# Minibinder variants against a Betaproteobacteria cyclic nucleotide-binding domain-containing protein

Target, a cyclic nucleotide-binding domain-containing protein from Betaproteobacteria: MNERDIDRFVKLIYAAPLGDYIGRNGAEMLVGCLSDEPVVTLKKGELLYRKGDLAENFFIVIDGHLARLREGDTPGKESIVHVLAKGDLVGEINFFDGTPRSLTVRALEDASLLRFEEAHVKPMLMQNPQIMYDFMRAVIKRVNHVATVIAEQEMELQQYILNAGRQRR

Starting minibinder: MINKFAYNSIKLIVEAGISVDEIEEFFEKNEEFKIKYPIYVDDDAIRYLRNFLDAAREVKKERQ

Predicted complex (target, then binder):
Amino acid sequence: MNERDIDRFVKLIYAAPLGDYIGRNGAEMLVGCLSDEPVVTLKKGELLYRKGDLAENFFIVIDGHLARLREGDTPGKESIVHVLAKGDLVGEINFFDGTPRSLTVRALEDASLLRFEEAHVKPMLMQNPQIMYDFMRAVIKRVNHVATVIAEQEMELQQYILNAGRQRR
Amino acid sequence: MINKFAYNSIKLIVEAGISVDEIEEFFEKNEEFKIKYPIYVDDDAIRYLRNFLDAAREVKKERQ
């Protein structure tokens, strides 16, 4: 991985919400954990991972959009839990607690992601407790943000349904 | 019962000088959000919060 890629990825992480917590030093330490070919590319419709897969890595979206998917009550039907965009963490919770992937993640369009491997990241975090704590805080704040966005979208949909029902009457 | 990674992580964080009371308070405040929006928070998020909050409480007990 060359110096231009290092600088680009540090900027990506630092500009993302995670960077607000771990700072530039934390972003640099994370980039230091990357493999030689850390970029994963997906074509529209391809899976990043499936429910049940081992969670030995997490990702940050470089470009494109992906969806976290839950199987519906109808076999073969998936519903979008939420949409992931540039700068978003993907799969970070299963990474931290060592549990299998709870949801499938699929590219909604051509996408690229920065891959972080457990074998490199966890030792760095254990040697840098302040960065580890900052990262843990960032994860929970992201969870709260995602839940808020979903709740607001649900409220907007309910208002739309109520207005449509009134007009039919 | 206690998630091993969460416990070891909190223990190292506290040993590095970060207040266990502040850690517990942070996770407790964010647990209240889960109670308010339970249908919008996925199971991973719930487990994550509980693992680290339980770990913080266990480390706090050990230091008392």

All structures and binding effects here are computed predictions, and none has been tested by experiment.

## 1. K34Q

The K34Q variant is set against the starting design, and its predicted binding is superior. K34, in binder helix 2, has no lasting contact with the target, whereas glutamine hydrogen bonds to target N144. Pairing two neutral amides plausibly outweighs the loss of binder Y37's contact with target A151. K34Q is carried forward as the running best.

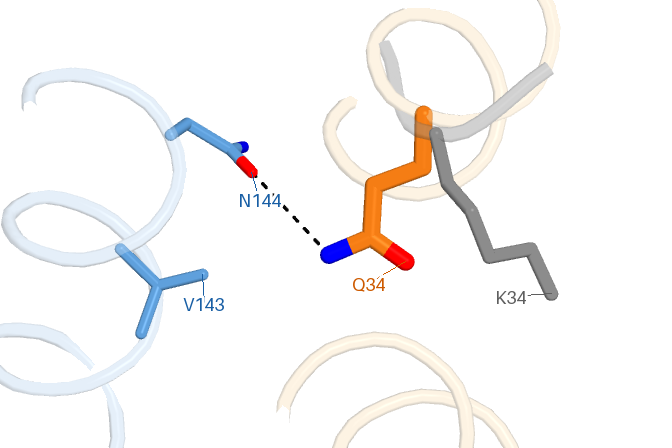
K34Q beside target V143 and N144, with the old side chain gray, the new one orange and target residues blue. Dashes in these pictures mark polar contacts in a single prediction; only those that persist from model to model count as bonds in the text.

## 2. F5Y

With F5Y, affinity for the target will probably stay put. F5, in binder helix 1, only grazes target F96 and K122, and tyrosine rests against target D97 and G98 instead. The more polar ring seems to trade one peripheral contact for another. F5 stays.

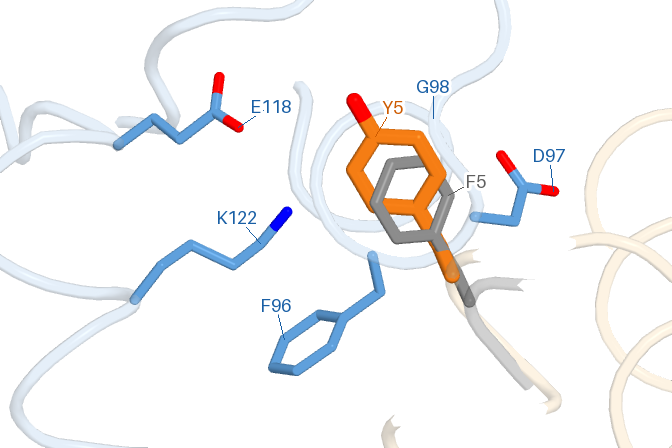
F5Y with target F96, D97, G98 and K122.

## 3. R47K+Y48R

R47K+Y48R versus the running best: the variant is predicted to bind far more weakly. In binder helix 3, R47 forms a salt bridge with target D97 and a hydrogen bond to T99, and lysine keeps neither. Y48 lies against target I93, F96, V139 and I140 and hydrogen bonds to the M136 backbone.

Arginine at 48 reaches target I93 and takes over the D97 bridge, but abandons the rest of that hydrophobic patch. Binder D42 also loses its bridge to target R68. Either replacement could be costly, and neither is kept.

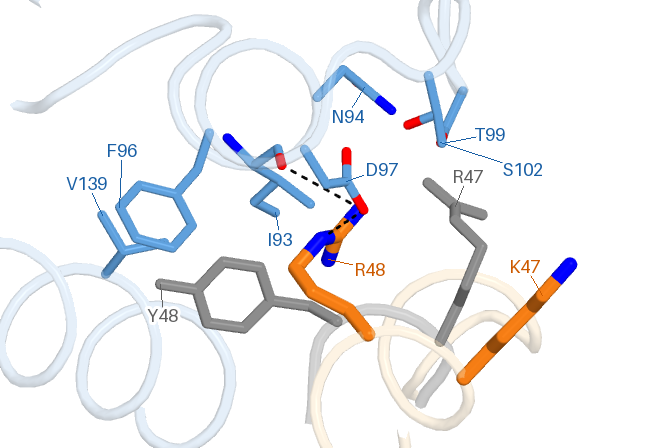
R47K+Y48R with target I93, F96, D97, T99 and V139.

## 4. I23F+R47L

Set against the running best, I23F+R47L shows greatly inferior predicted binding. In binder helix 2, phenylalanine extends I23's contact with target Y133 to M136 and I140. Leucine at 47 merely brushes target D97 and cannot supply arginine's salt bridge or its hydrogen bond to T99.

Both variants lacking R47 fare badly, which suggests that these polar links matter, though each carries a second replacement. The pair is dropped.

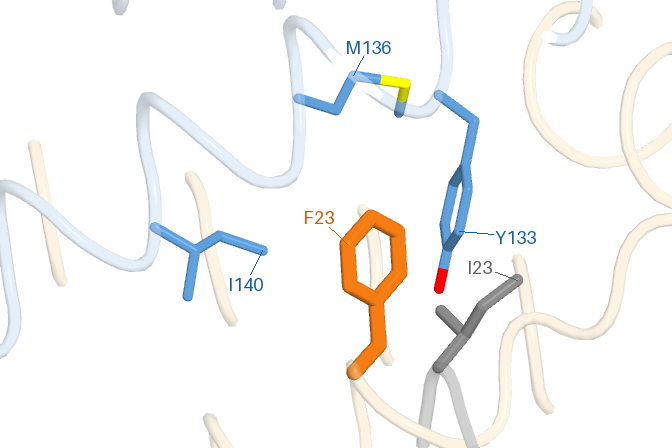
I23F with target Y133, M136 and I140, the old binder overlaid on the new pose.

## 5. S9E

In the event of S9E, affinity is expected to hold steady. S9, in binder helix 1, touches target M132. Glutamate keeps that contact, reaches M136 and forms a salt bridge with target K122. The cost of stripping water from the carboxylate may cancel the gain. S9 stays.

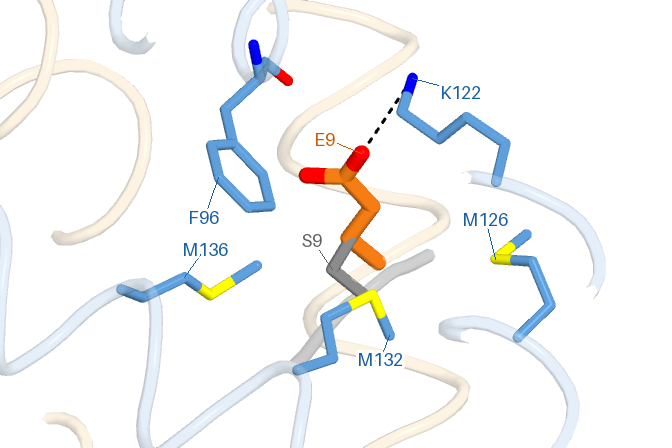
S9E with target K122, M132 and M136.

## 6. F33Y

So, F33Y versus the running best: they bind about the same in the model. F33, in binder helix 2, lies against target N144 and A147. Tyrosine stays on N144 and hydrogen bonds to T148 but gives up A147, apparently an even exchange. F33 is retained.

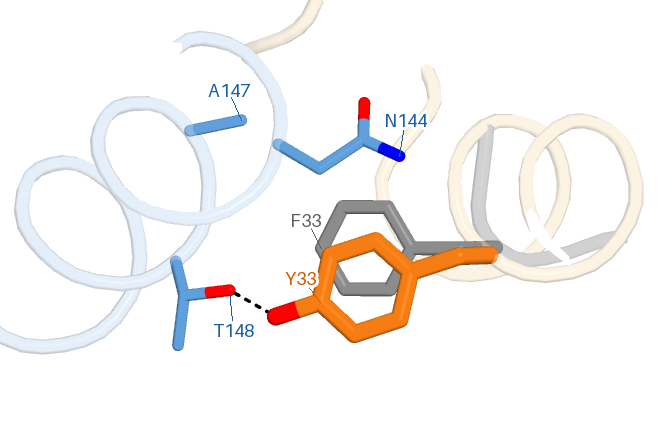
F33Y with target N144, A147 and T148.

## 7. S9L

The S9L variant is compared with the running best, and its computed binding is inferior. Leucine keeps serine's contact with target M132 and adds M126. A hydrophobic side chain between methionines looks suitable, so the contacts do not explain the decline. Size alone is an unlikely cause, since glutamate is tolerated. S9 stays.

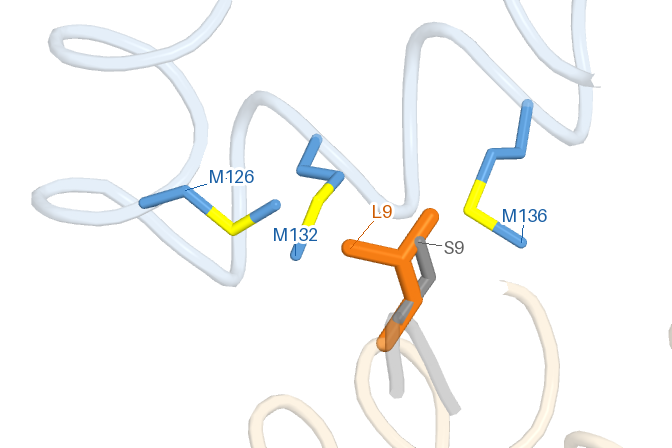
S9L with target M126, M132 and M136.

## 8. I13R+Y40M

With I13R+Y40M, affinity will probably fall steeply. I13, in binder helix 1, sits among target P129, M132, Y133 and M136. Y40, in the binder loop before helix 3, covers target A147, I150, A151 and E154 and hydrogen bonds to E154.

The variant cannot be placed reliably on the target, so its new contacts are unknown. Forcing a charge into I13's nonpolar surroundings is a plausible cause, but losing the Y40 ring may contribute. Both replacements are dropped.

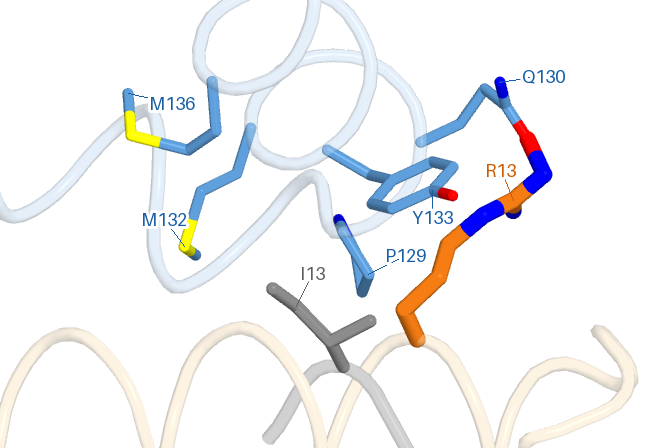
I13R with target P129, M132, Y133 and M136.

## 9. S9T+Q34M

S9T+Q34M versus the running best: the variant is expected to bind more weakly. Threonine at 9 touches target M136 as well as M132. Methionine at 34 exchanges glutamine's hydrogen bond to target N144 for packing against I140, V143 and N144. Binder R47 also loses its packing against target T99.

The added nonpolar contact brings no net benefit, and the cost cannot be assigned to either replacement. S9 and Q34 stay.

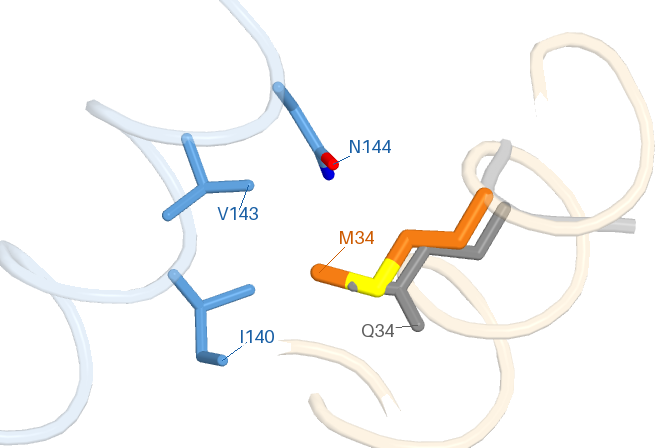
Q34M with target I140, V143 and N144.

## 10. Y48I

Set against the running best, Y48I is predicted to be the inferior binder. Isoleucine retains only target I93, losing tyrosine's contacts with F96, V139 and I140 and its hydrogen bond to the M136 backbone. Hydrophobicity alone seems insufficient here: the site apparently needs a ring that spans the patch, perhaps aided by the hydroxyl at its tip. Y48 stays.

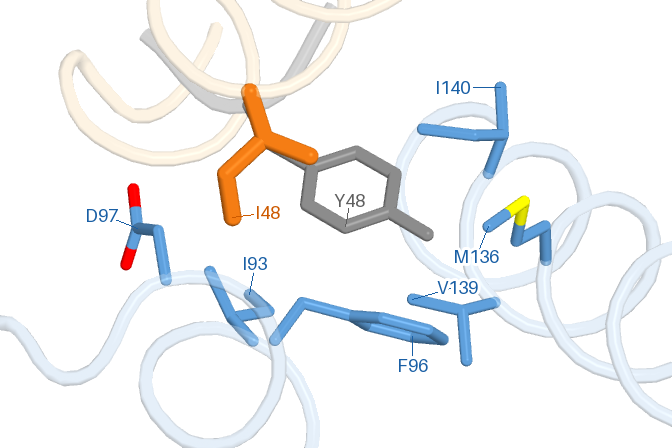
Y48I with target I93, F96, M136, V139 and I140.

## 11. S9V

In the event of S9V, affinity will probably decrease. Valine adds target M136 to serine's contact with M132, but binder R47 loses its packing against target T99 and binder Y48 loses target F96.

Every variant with leucine, threonine or valine at 9 is predicted to be weaker, while unbranched glutamate is tolerated. Branching close to the backbone may disturb how the binder sits, though threonine is never tested alone. S9 is retained.

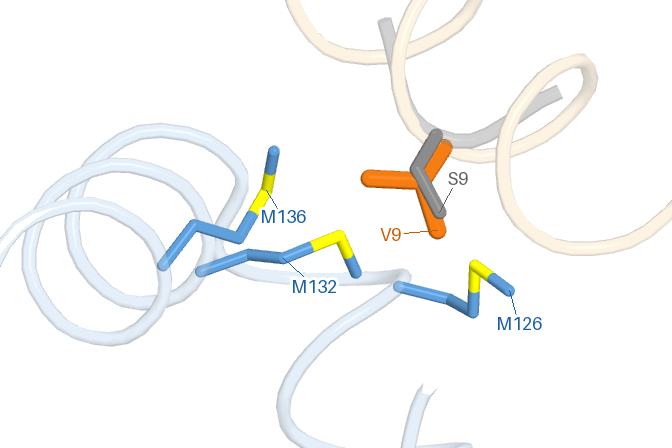
S9V with target M126, M132 and M136.

## 12. N30W

So, N30W versus the running best: the variant binds far more weakly in the model. N30, in binder helix 2, touches target I140 and hydrogen bonds to N144. Tryptophan contacts both but loses the bond, and binder Y40 slips off target A151. The large ring probably crowds a site suited to a small amide. N30 stays.

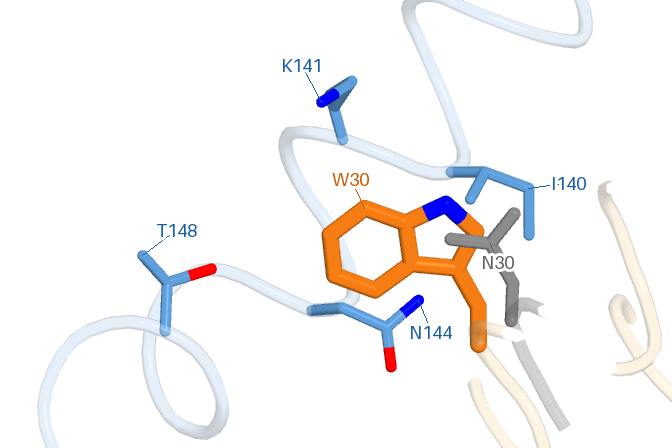
N30W with target I140, K141, N144 and T148.

## 13. L12A+L49V

The L12A+L49V variant is set against the running best, and its predicted binding is superior. In binder helix 1, L12 rests on target M126, while alanine only skims M126, P129 and M132. In helix 3, valine preserves L49's contact with target I140.

Smaller side chains may let the helices settle more comfortably, but the contacts show no clear source of the gain, and neither replacement is isolated. Both join K34Q in the running best.

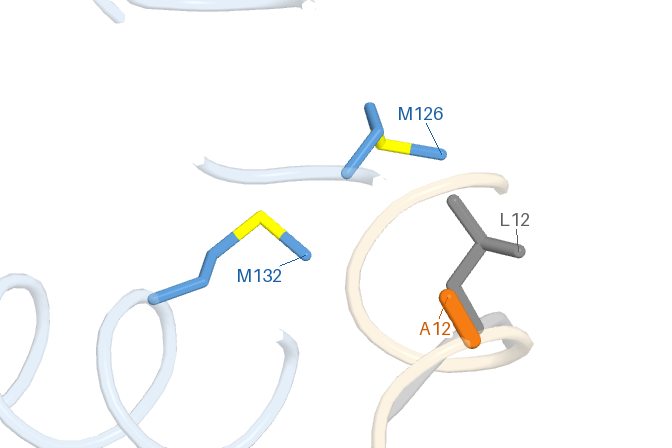
L12A with target M126 and M132.

## 14. Y40R+D42K

With Y40R+D42K, affinity is expected to stay about level. In the binder loop, arginine replaces Y40's broad packing and hydrogen bond with a salt bridge to target E154. Lysine at 42 gives up D42's bridge to target R68 and sits near the like charge of target K51.

The new bridge may offset these losses, or the loop may simply be forgiving. That tolerance casts more suspicion on I13R in variant 8, without proving it responsible. The running best is unchanged.

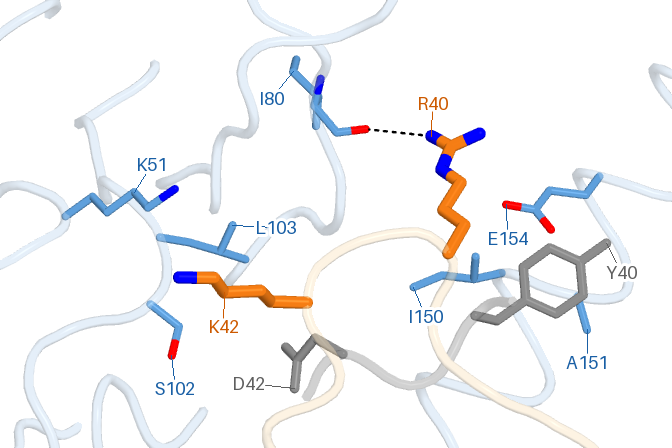
Y40R+D42K with target K51, I150, A151 and E154.

## 15. F52I

F52I versus the running best: the variant is predicted to bind tighter. Both side chains, in binder helix 3, contact target M136. The differences appear elsewhere, as binder N3 gains target D97 and binder F5 gains target M126 and M132. Removing the ring may let helix 1 lie closer to the target.

Binder Q34 loses its hydrogen bond to target N144, so that bond appears dispensable in this setting. F52I is carried forward.

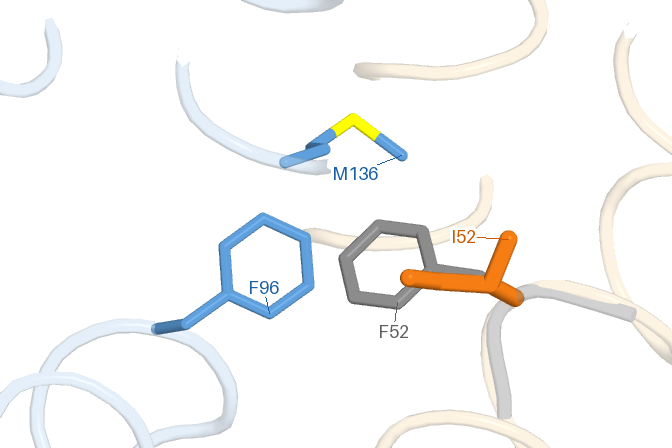
F52I with target F96 and M136.

## 16. I39E+I52L

Set against the running best, I39E+I52L is indistinguishable in computed binding. Binder loop position 39 stays clear of the target with either side chain. Leucine at 52 keeps target M136 and adds F96, while binder F5, A6 and F27 lose target M132, F96 and M136, respectively. These shifts seem to balance, suggesting that either aliphatic shape can serve at 52. Neither replacement is kept.

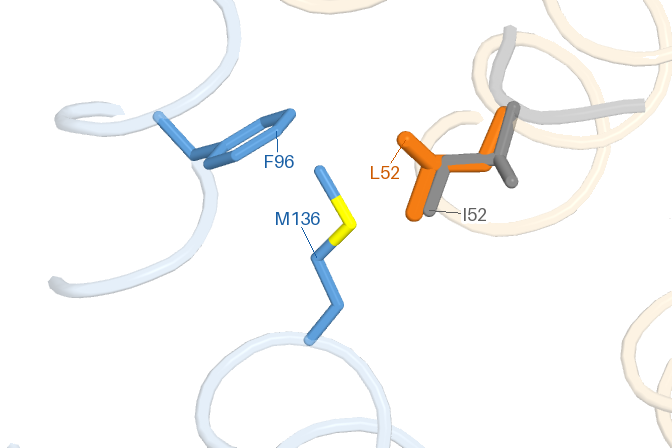
I52L with target F96 and M136.

## 17. I23V

In the event of I23V, affinity will probably be unchanged. Valine preserves isoleucine's contact with target Y133, and binder F33 picks up target T148. The shorter hydrophobic side chain seems enough to meet the tyrosine ring, but offers no advantage. I23 stays.

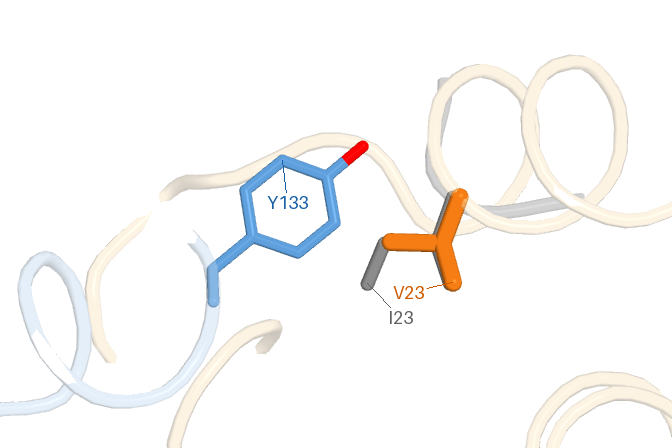
I23V with target Y133.

## 18. N3R+F27Y

So, N3R+F27Y versus the running best: the variant is expected to bind more weakly. N3, near the binder's amino terminus, hydrogen bonds to the backbone of target D97, whereas arginine finds no stable partner. In helix 2, F27 lies against target M136, R137 and I140. Tyrosine keeps I140 but trades the other packing for hydrogen bonds to the M136 and R137 backbone.

Binder F5, A6 and I10 also lose contacts, suggesting that helix 1 loosens. Either replacement could be responsible, and both are dropped.

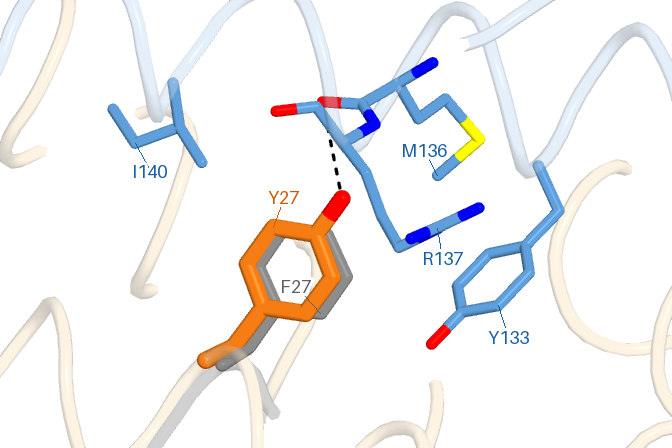
F27Y with target M136, R137 and I140.

## 19. A16G

The A16G variant is set against the running best, and their predicted binding is indistinguishable. A16, at the end of binder helix 1, touches target P129, which glycine scarcely reaches. The methyl group apparently contributes little. A16 is retained.

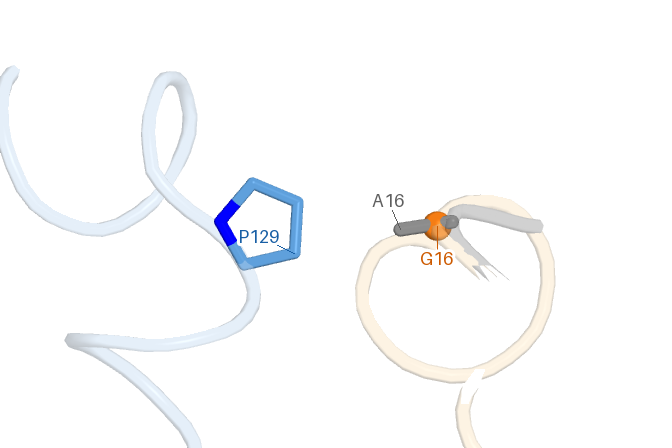
A16G with target P129.

## What the target wants from a binder

The best design overall comes from variant 15 and carries L12A+K34Q+L49V+F52I. Its modeled interface is confident, and its predicted binding is far better than the starting design's.

Final sequence: MINKFAYNSIKAIVEAGISVDEIEEFFEKNEEFQIKYPIYVDDDAIRYVRNILDAAREVKKERQ

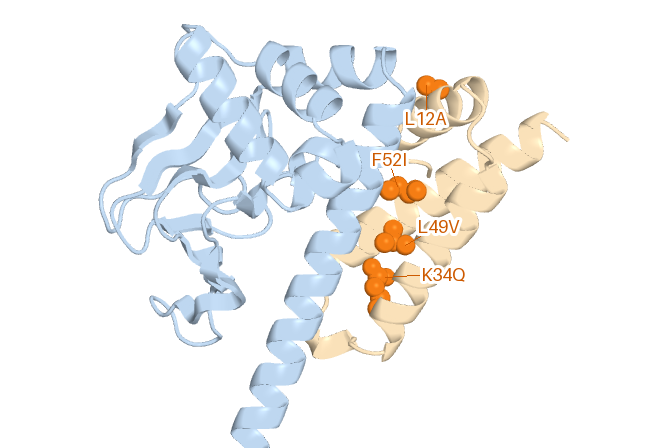
The final complex, with the target pale blue, the binder pale orange and side chains that differ from the start as orange spheres.

The predictions favor close-fitting nonpolar cover of the target surface formed by I93, F96, M132, Y133, M136, V139 and I140. Tyrosine at binder position 48 has the most direct support, spanning this patch and bonding to its backbone. Binder I13 and F27 also look worth keeping, although their evidence comes from paired replacements.

Around that core, the models favor modest side chains on the binder: isoleucine or perhaps leucine at 52, alanine at 12 together with valine at 49, and isoleucine or valine at 23. At 9, serine or glutamate fares better than leucine or valine.

Among polar residues, the predictions favor binder N30 facing target N144, glutamine over lysine at 34 and, less directly, binder R47 holding target D97 and T99. Binder positions 5, 16, 33, 39, 40 and 42 tolerate some change without a predicted gain.

The models argue against tryptophan at binder position 30, losing the ring at 48 and, tentatively, placing a charge at 13. Extra contacts alone often bring no predicted benefit, so fit appears to matter more to this target than bulk.